Side-chain changes in a minibinder against a BACON domain-containing protein

The starting design was a 70-residue minibinder that rested two strands and a helix against a BACON domain-containing protein from Alistipes. All structures and outcomes described here came from computation, and none was measured by experiment.

The target sequence: MKKLLCSILVGLAALSVTGCDDDEVKTPDFAVSTAQWTFSQQEGMQRMIVSAPGAWTLTGIPDWMTVTPAEAAGPCEITMTYTTNETGAPRKATLTVTCGNETRTIGVEQETVVPESAAGKGRR

The starting binder sequence: QKKSFKEGELTVEMEETRKKGDIVTYEAYVYIDGKEVYRYYGKVSEKDFEKTFKIIVNFFKLKLKAAKSQ

The predicted pose of the binder on its target:
């Protein structure tokens, strides 16, 4: 169902081209607005845009993240949320967006500071 | 660095708020009819700053065009 809502936007734009309007109605390029993220150690939320000419899916979401929507058609805003990193080490994931035979990746890394006293000295 | 786009009811502004090496932190603001409707935050390489701006601008141009075609 969410795929259909996003794809209406792309499909309607394609259908409206009828002759005199050369080049004005184009399918979007396949791209992501940001391909690298460094999140702070504390839980949070970030938004970005997936630009795509058709249906796409996003995979590789780690247990400490949620991405909504993880599939759609055409350009769509996605919301990424992440939990506090209490592991004591940086944690990484690679999100993969697939559209047809093409892929784009979004690298995510979440910093760690499990501060007792030591972390304060590195902060400026 | 700063980028700005205005066309009709759409305004998109994007500014660098912090820089560390080749990585910039940006904030982008989207206004429709003078009201802020979306805000984006992120870190990109400095060379990708304009690309990110164009993706945001084009997304909202397409969204508004589709709404007016109804």
């Amino acid at each position: 169902m969410k795929k259909l809502l996003c794809s209406i936007l792309v499909g309607l734009a394609a259908l409206s081209v009828t002759g005199c309007d050369d080049d004005e109605v184009k399918t979007p390029d396949f791209a992501v607005s940001t391909a690298q993220w460094t999140f702070s150690q504390q839980e949070g939320m970030q938004r970005m845009i997936v630009s795509a000419p058709g249906a796409w899916t996003l995979t590789g979401i780690p247990d400490w993240m949620t991405v909504t929507p993880a599939e759609a058609a055409g350009p769509c805003e996605i919301t990424m949320t992440y939990t506090t990193n209490e592991t004591g080490a940086p944690r990484k994931a690679t999100l993969t967006v697939t559209c047809g035979n093409e892929t784009r990746t979004i690298g995510v890394e979440q910093e760690t500071v499990v501060p007792e006293s030591a972390a304060g000295k590195g902060r400026r | 660095q700063k980028k700005s786009f205005k066309e009709g009811e759409l305004t998109v502004e994007m500014e660098e708020t912090r820089k560390k090496g080749d990585i910039v932190t940006y904030e982008a603001y989207v206004y429709i009819d003078g009201k802020e409707v979306y805000r984006y935050y992120g870190k990109v390489s400095e060379k990708d700053f304009e690309k990110t701006f164009k993706i945001i601008v084009n997304f909202f141009k397409l969204k508004l065009k589709a709404a007016k075609s109804q």

On the binder's third strand, Y26 hydrogen-bonded to target T34. On its fourth, Y38 lay against target E77, and Y40 reached across target R47, I49 and E77. Along the binder's helix, T52 and I55 met target S33; I55, I56 and F59 gathered around target I49; and F59 and L62 touched target P75. Each new design was made from the best so far, the current lead, and compared with it.

The first design combined Y40T and G42V on the fourth strand. Y40 had added a hydrogen bond with target E77 to its packing, while G42 had only grazed target W37. The pair was predicted to be neutral and was not kept. The binder shifted, with T40 hydrogen-bonding to the backbone of target R47 and V42 brushing target T34. The new bond may have offset some of the lost aromatic packing.

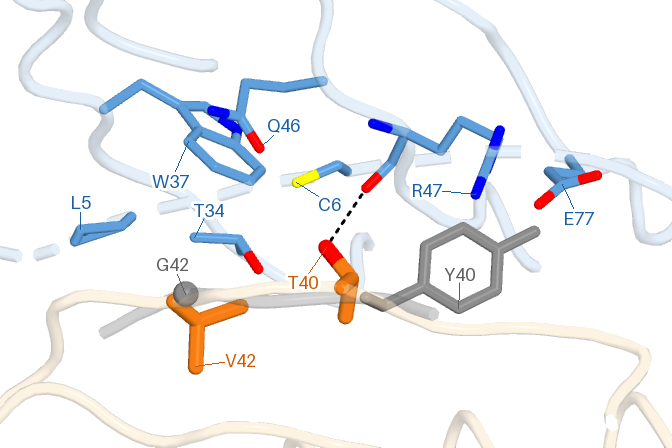
Y40T and G42V near target T34, W37, R47 and E77, with old side chains in gray, new ones in orange and target residues in blue. In every panel, a dashed line is a polar contact in that particular model; the text counts only contacts that most of the models share.

Y41H, on the same strand, replaced a tyrosine that had lightly touched target W37, Q46 and R47. There was no predicted gain or loss to speak of. The histidine settled against target W37, so a smaller ring apparently served about equally well.

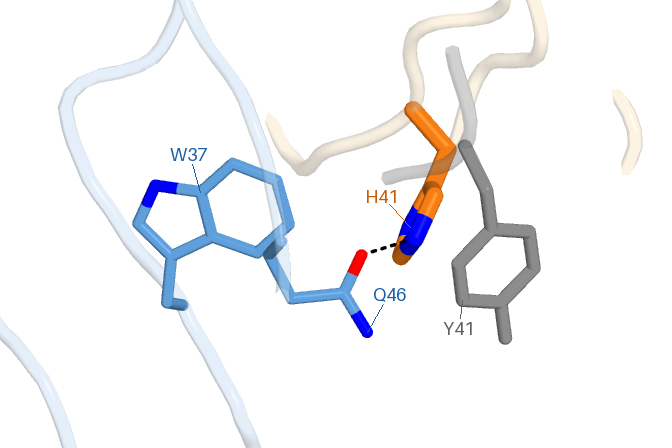
Y41H beside target W37 and Q46.

Next came G42S on the strand with T52Q on the helix. The glycine had skimmed target W37, and the threonine had rested on target S33 and hydrogen-bonded to its backbone. The result was a large predicted loss. The binder could no longer be placed reliably, so there were no new contacts to read. Glutamine may have been too long for the space beside S33, but either change could have been responsible.

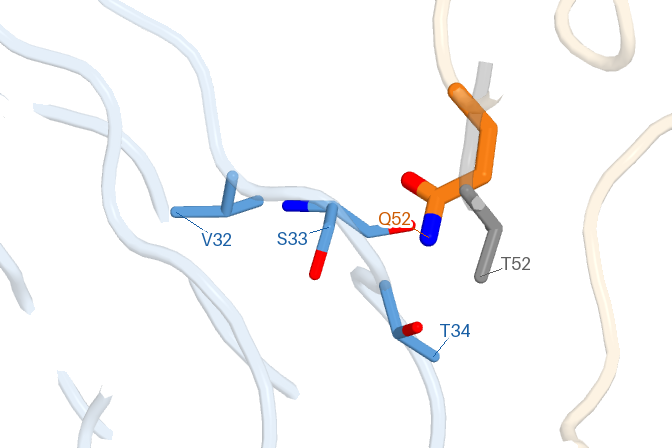
T52Q with target V32, S33 and T34.

K43R exchanged one positive side chain for another on the fourth strand, where the lysine had made faint contact with target T34 and Q36. It was predicted to be neutral. The arginine formed a hydrogen bond to target T38, perhaps worth little in competition with water.

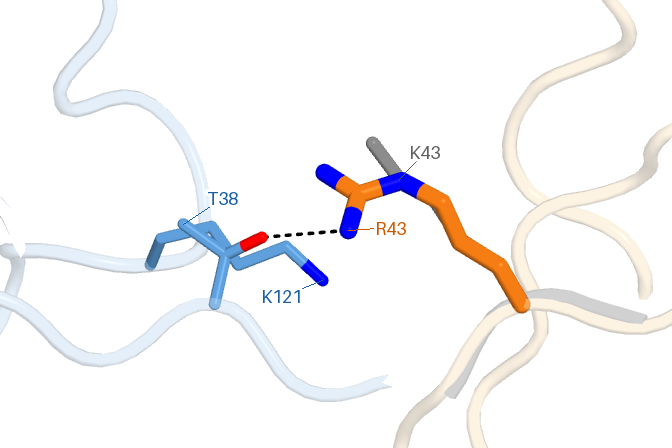
K43R near target T38 and K121, with the old binder laid onto the new pose.

On the helix, K65N replaced a lysine with no steady partner on the target. The prediction was essentially unchanged. N65 grazed target V25 in a shifted pose, where binder Y41 bonded to target Q46 and binder I55 reached target A31, but binder I56 left target I49. These differences may have cancelled out.

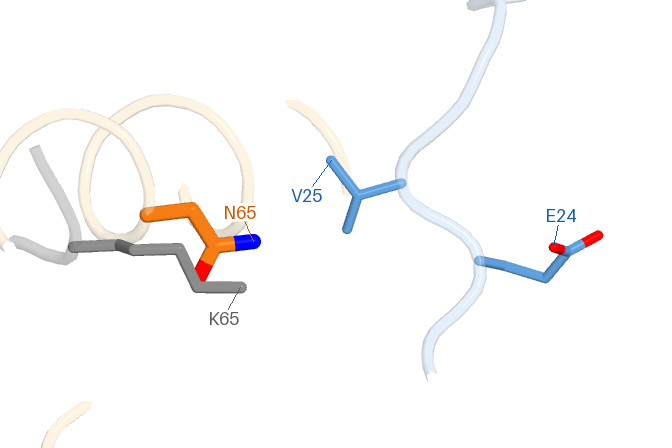
K65N near target E24 and V25.

Another design paired Y40K with I55H. The strand's tyrosine had covered target R47, I49 and E77, and the helix's isoleucine had lain against target S33 and I49. Together they were predicted to be strongly deleterious, and no dependable pose emerged. Making two neighbors of target I49 more polar at once could have disrupted its burial, though this design alone could not apportion the damage.

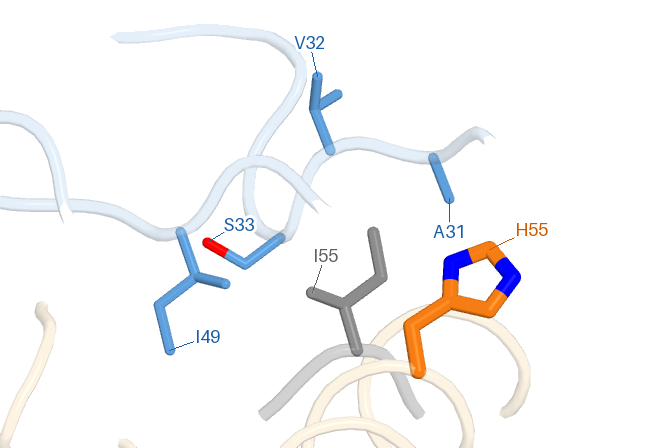
I55H, from the paired design, among target A31, V32, S33 and I49.

K63F put an aromatic ring on the helix in place of a lysine that had made no lasting target contact. This was predicted to be neutral. F63 found target L5 while binder L62 lost target P28, plausibly trading one peripheral contact for another.

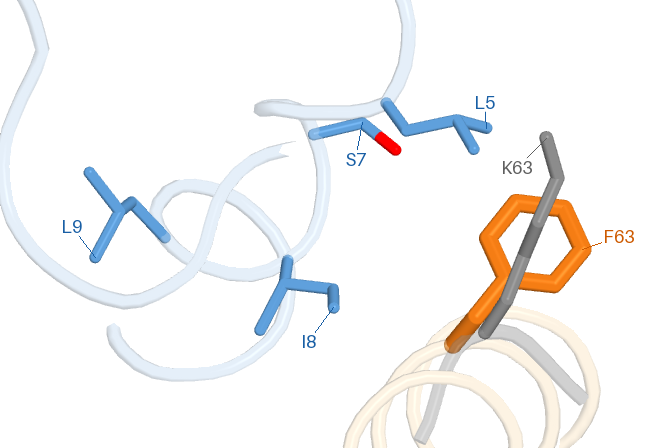
K63F near target L5, I8 and L9.

Q70I altered the binder's C-terminal loop residue, which had no regular contact with the target. Neither a gain nor a loss was predicted. The isoleucine found no partner either, which probably explained the indifference.

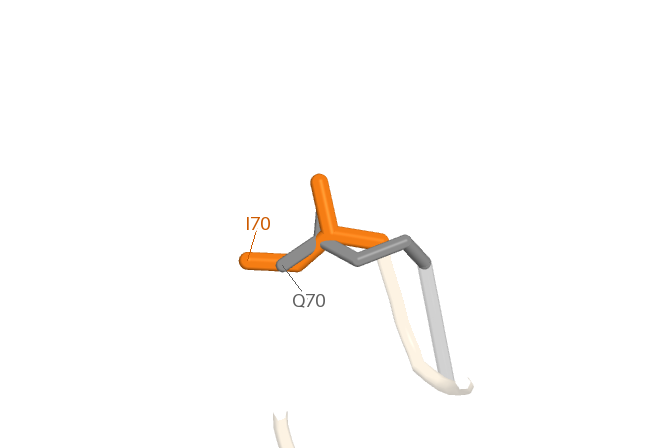
Q70I, with the old binder laid onto the new pose and no target residue close enough to draw.

I55H was then made alone, still on the starting design, replacing the isoleucine that touched target S33 and I49. By itself it was predicted to be neutral. The histidine leaned on target A31 and the binder moved. Binder T52 lost its bond to the backbone of target S33, binder Y26 gained one, and the backbone of binder K43 bonded to target T34 and A35, possibly compensating for the lost packing. The earlier paired loss therefore seemed to require Y40K, alone or in combination.

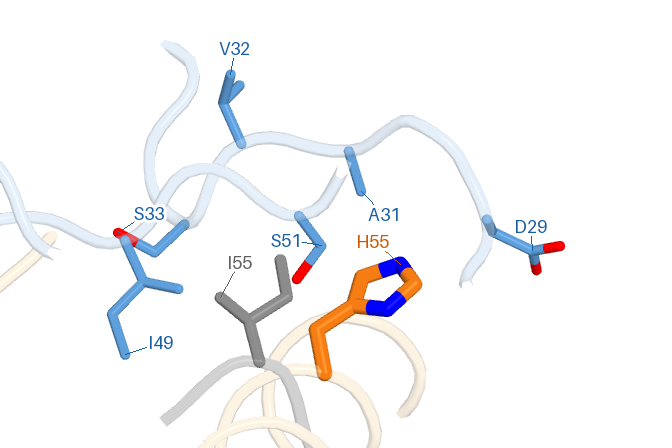
I55H alone, among target A31, S33, I49 and S51.

T52S removed a methyl group from the helix residue that sat on target S33 and bonded to its backbone. This brought a predicted gain, and the design became the current lead. Serine preserved both contacts. Elsewhere, binder Y26 bonded to the backbone of target S33, the backbone of binder K43 bonded to target T34, and binder I55 reached target A31, although binder L62 let go of target P28. The smaller side chain probably let the binder settle closer to this target loop without giving up the hydroxyl.

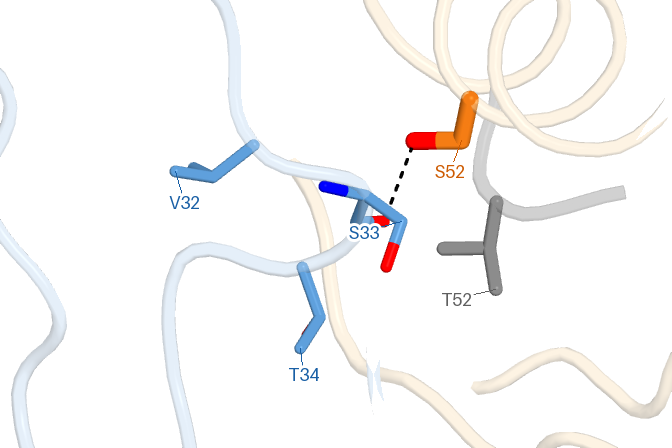
T52S beside target V32, S33 and T34.

With S52 in place, K68R changed a lysine near the end of the helix that had no steady target contact. The swap was predicted to be neutral. Arginine kept the charge and was equally unengaged, and a lost contact between binder I55 and target S51 seemed to cost little.

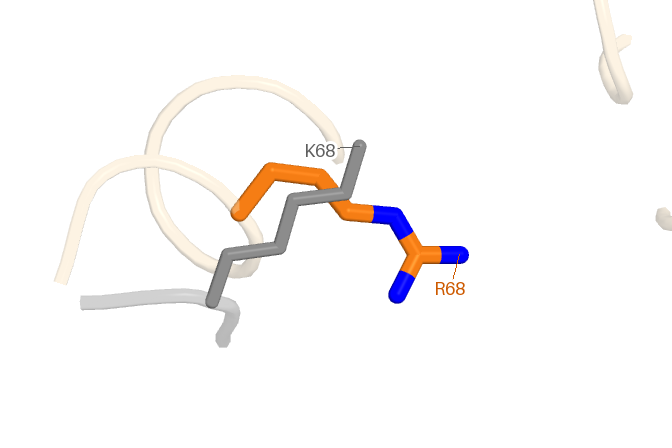
K68R, with no target residue near enough to be shown.

I56F enlarged a helix residue that had rested on target I49. It was predicted to be beneficial and joined T52S in the current lead. In an adjusted pose, the phenylalanine touched target S33 as well as I49. Its broad ring likely filled the space between the target's loop and strand better than isoleucine had.

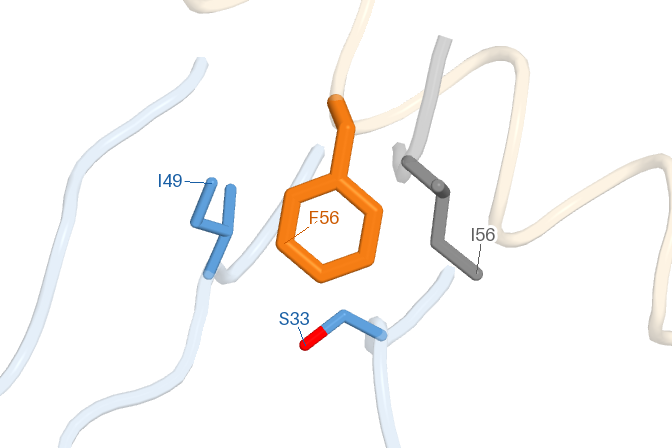
I56F with target S33 and I49.

Back on the fourth strand, G42Y replaced a glycine that by now just brushed target T34. A large loss was predicted. The tyrosine pressed against T34, but the binder was displaced: its Y26 lost the bond to target S33, and its K43 lost both the backbone bond to target T34 and the packing against target Q36. Valine had been tolerated here alongside Y40T, so the likely trouble was the ring's bulk, which may have wedged the strand away.

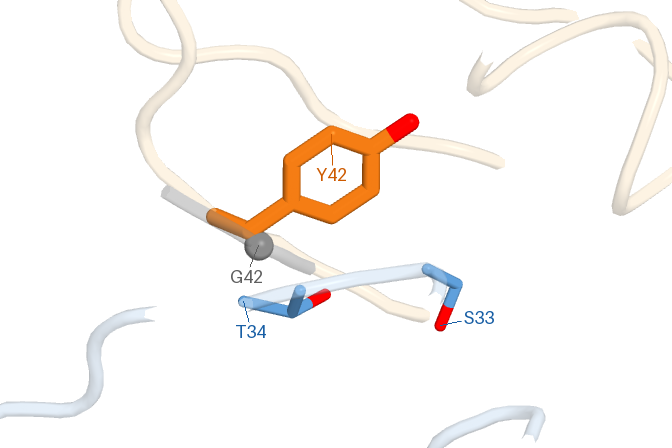
G42Y next to target S33 and T34.

K43Y and K63F were tried together. In the current lead, K43 bonded through its backbone to target T34, A35 and Q36 and lay against Q36, while K63 had no stable partner. The pair was predicted to be deleterious. The pose moved, with Y43 against target W37 and bonded to the backbone of target T38, and F63 against target L5 and I8. Since K63F had been neutral on the starting design, suspicion fell on Y43 disturbing the backbone pairing, but that change was never tested alone.

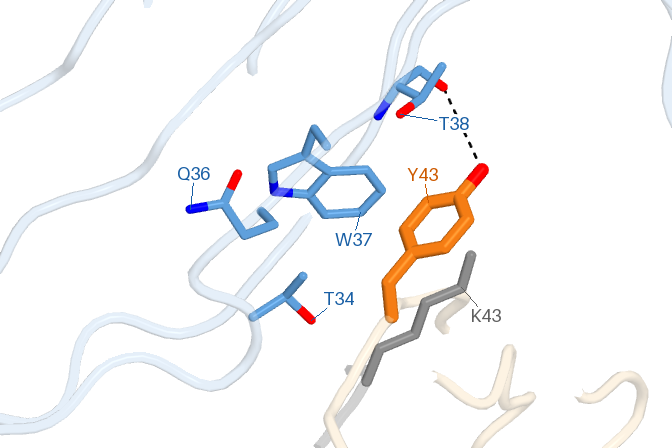
K43Y with target T34, Q36, W37 and T38.

K63L put leucine in place of that same unengaged helix lysine. It was predicted to be strongly deleterious. The leucine made no steady contact, yet the binder shifted, and its Y40 left target R47 and E77 for target S33 and T34. That rearrangement may have caused the loss, but the contacts did not explain why leucine prompted it.

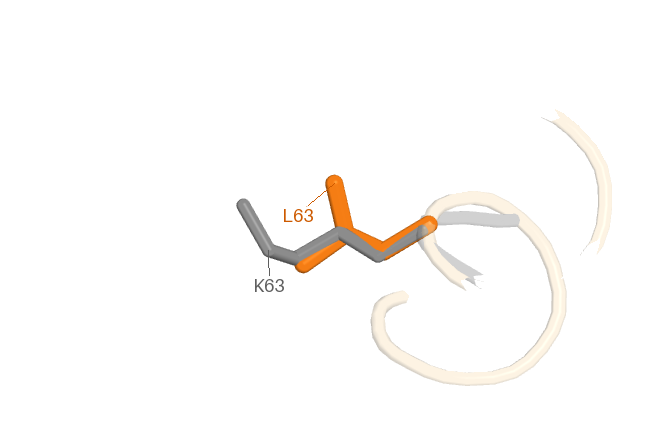
K63L, with the old binder laid onto the new pose and no target residue within drawing distance.

Y26F and Y38R changed tyrosines on the third and fourth strands. Y26 had been bonding to the backbone of target S33, and Y38 no longer had a steady contact in the current lead. The outcome was a predicted gain, and both changes were carried forward. F26 only skimmed target S33 and T34, whereas R38 formed a salt bridge with target E77 and lay against target R47. As the pose shifted, binder Y40 added target M48 and binder K43 bonded to target T38. Arginines can stack despite their like charges, and the nearby glutamate plausibly made that arrangement favorable.

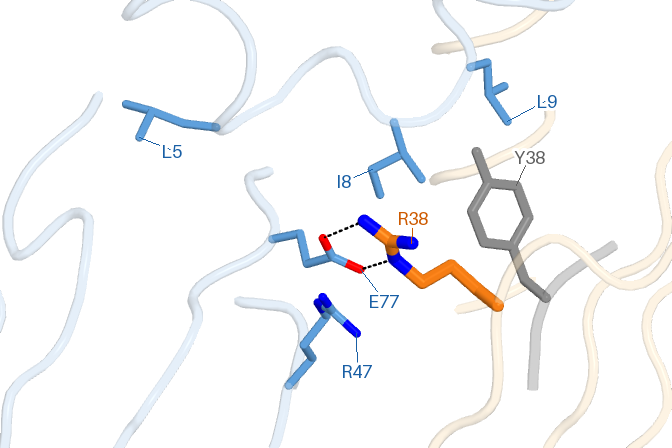
Y38R with target R47 and E77, and target L5, I8 and L9 nearby.

R38Y then restored the tyrosine while keeping F26, replacing the arginine that touched target R47 and E77. This gave a predicted loss, so R38 stayed. The tyrosine scarcely reached E77, and in the altered pose binder Y40 slipped off target M48 and I49. This isolated the arginine's contribution, which likely came from pairing charges and helping to position the strand.

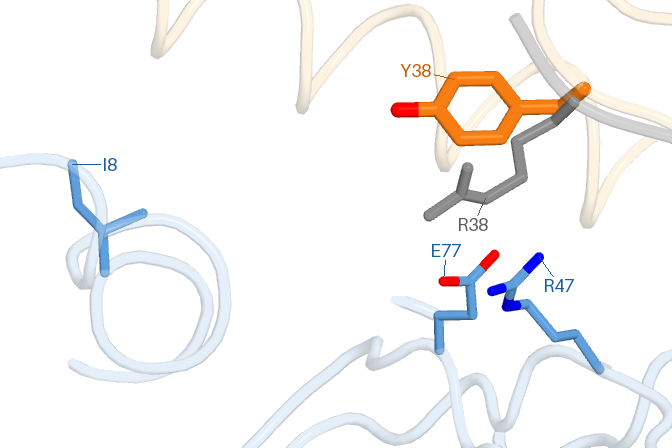
R38Y near target I8, R47 and E77.

I55D changed the helix isoleucine that now touched target A31, V32, S33, I49 and S51. The predicted loss was large. Aspartate made only glancing contact with target A31 and S51, and as the binder moved, its K43 lost bonds to target Q36 and T38 and its V44 left target T34. Histidine had been tolerated here in the starting design, so the likely problem was placing a short, charged side chain in a sheltered, partly nonpolar site.

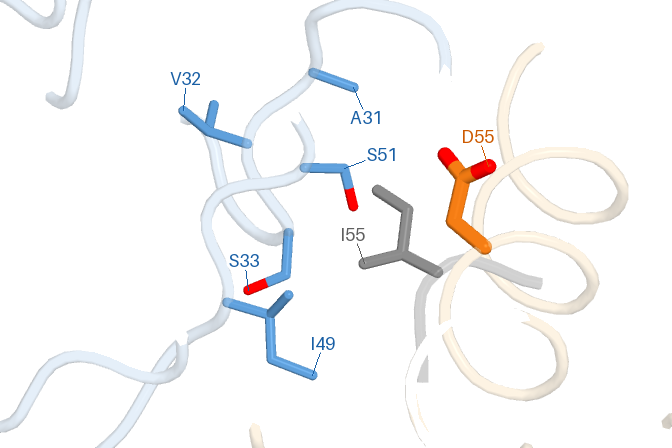
I55D among target A31, V32, S33, I49 and S51.

The best design overall carried Y26F, Y38R, T52S and I56F. It had a confidently modelled interface and represented a large predicted gain over the start.

Its sequence: QKKSFKEGELTVEMEETRKKGDIVTFEAYVYIDGKEVRRYYGKVSEKDFEKSFKIFVNFFKLKLKAAKSQ

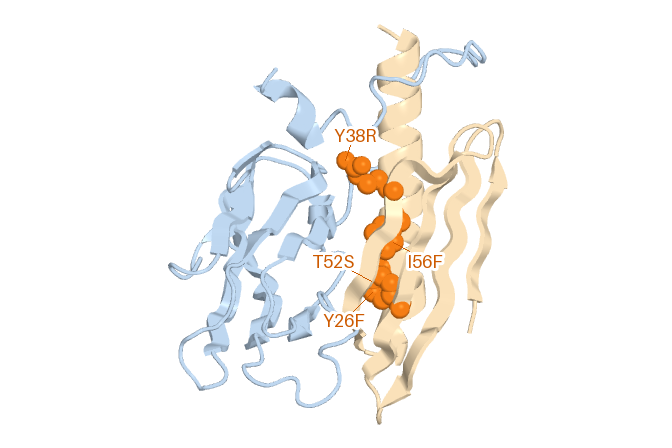
The whole final complex, with the target in pale blue, the binder in pale orange and the side chains that differ from the start as orange spheres.

The predictions favored a binder that covered target I49 and sat close to the target loop from A31 to T34. On the helix, that meant nonpolar I55, an aromatic ring at 56, and F59 spanning target I49 and P75 to E77, with a small hydroxyl side chain at 52 for the backbone of target S33. On the fourth strand, they favored arginine at 38 for target E77. The best design also kept Y40 across target R47 to I49 and bonded to E77, V44 against target T34, and the backbone of K43 paired with target T34 to Q36. It managed without a hydroxyl at binder position 26.

The predictions argued against aspartate at binder position 55, a bulky ring at 42 and, for unclear reasons, leucine at 63, as well as the pairs G42S with T52Q, Y40K with I55H, and K43Y with K63F. The changes tried at binder positions 65, 68 and 70 offered no predicted gain.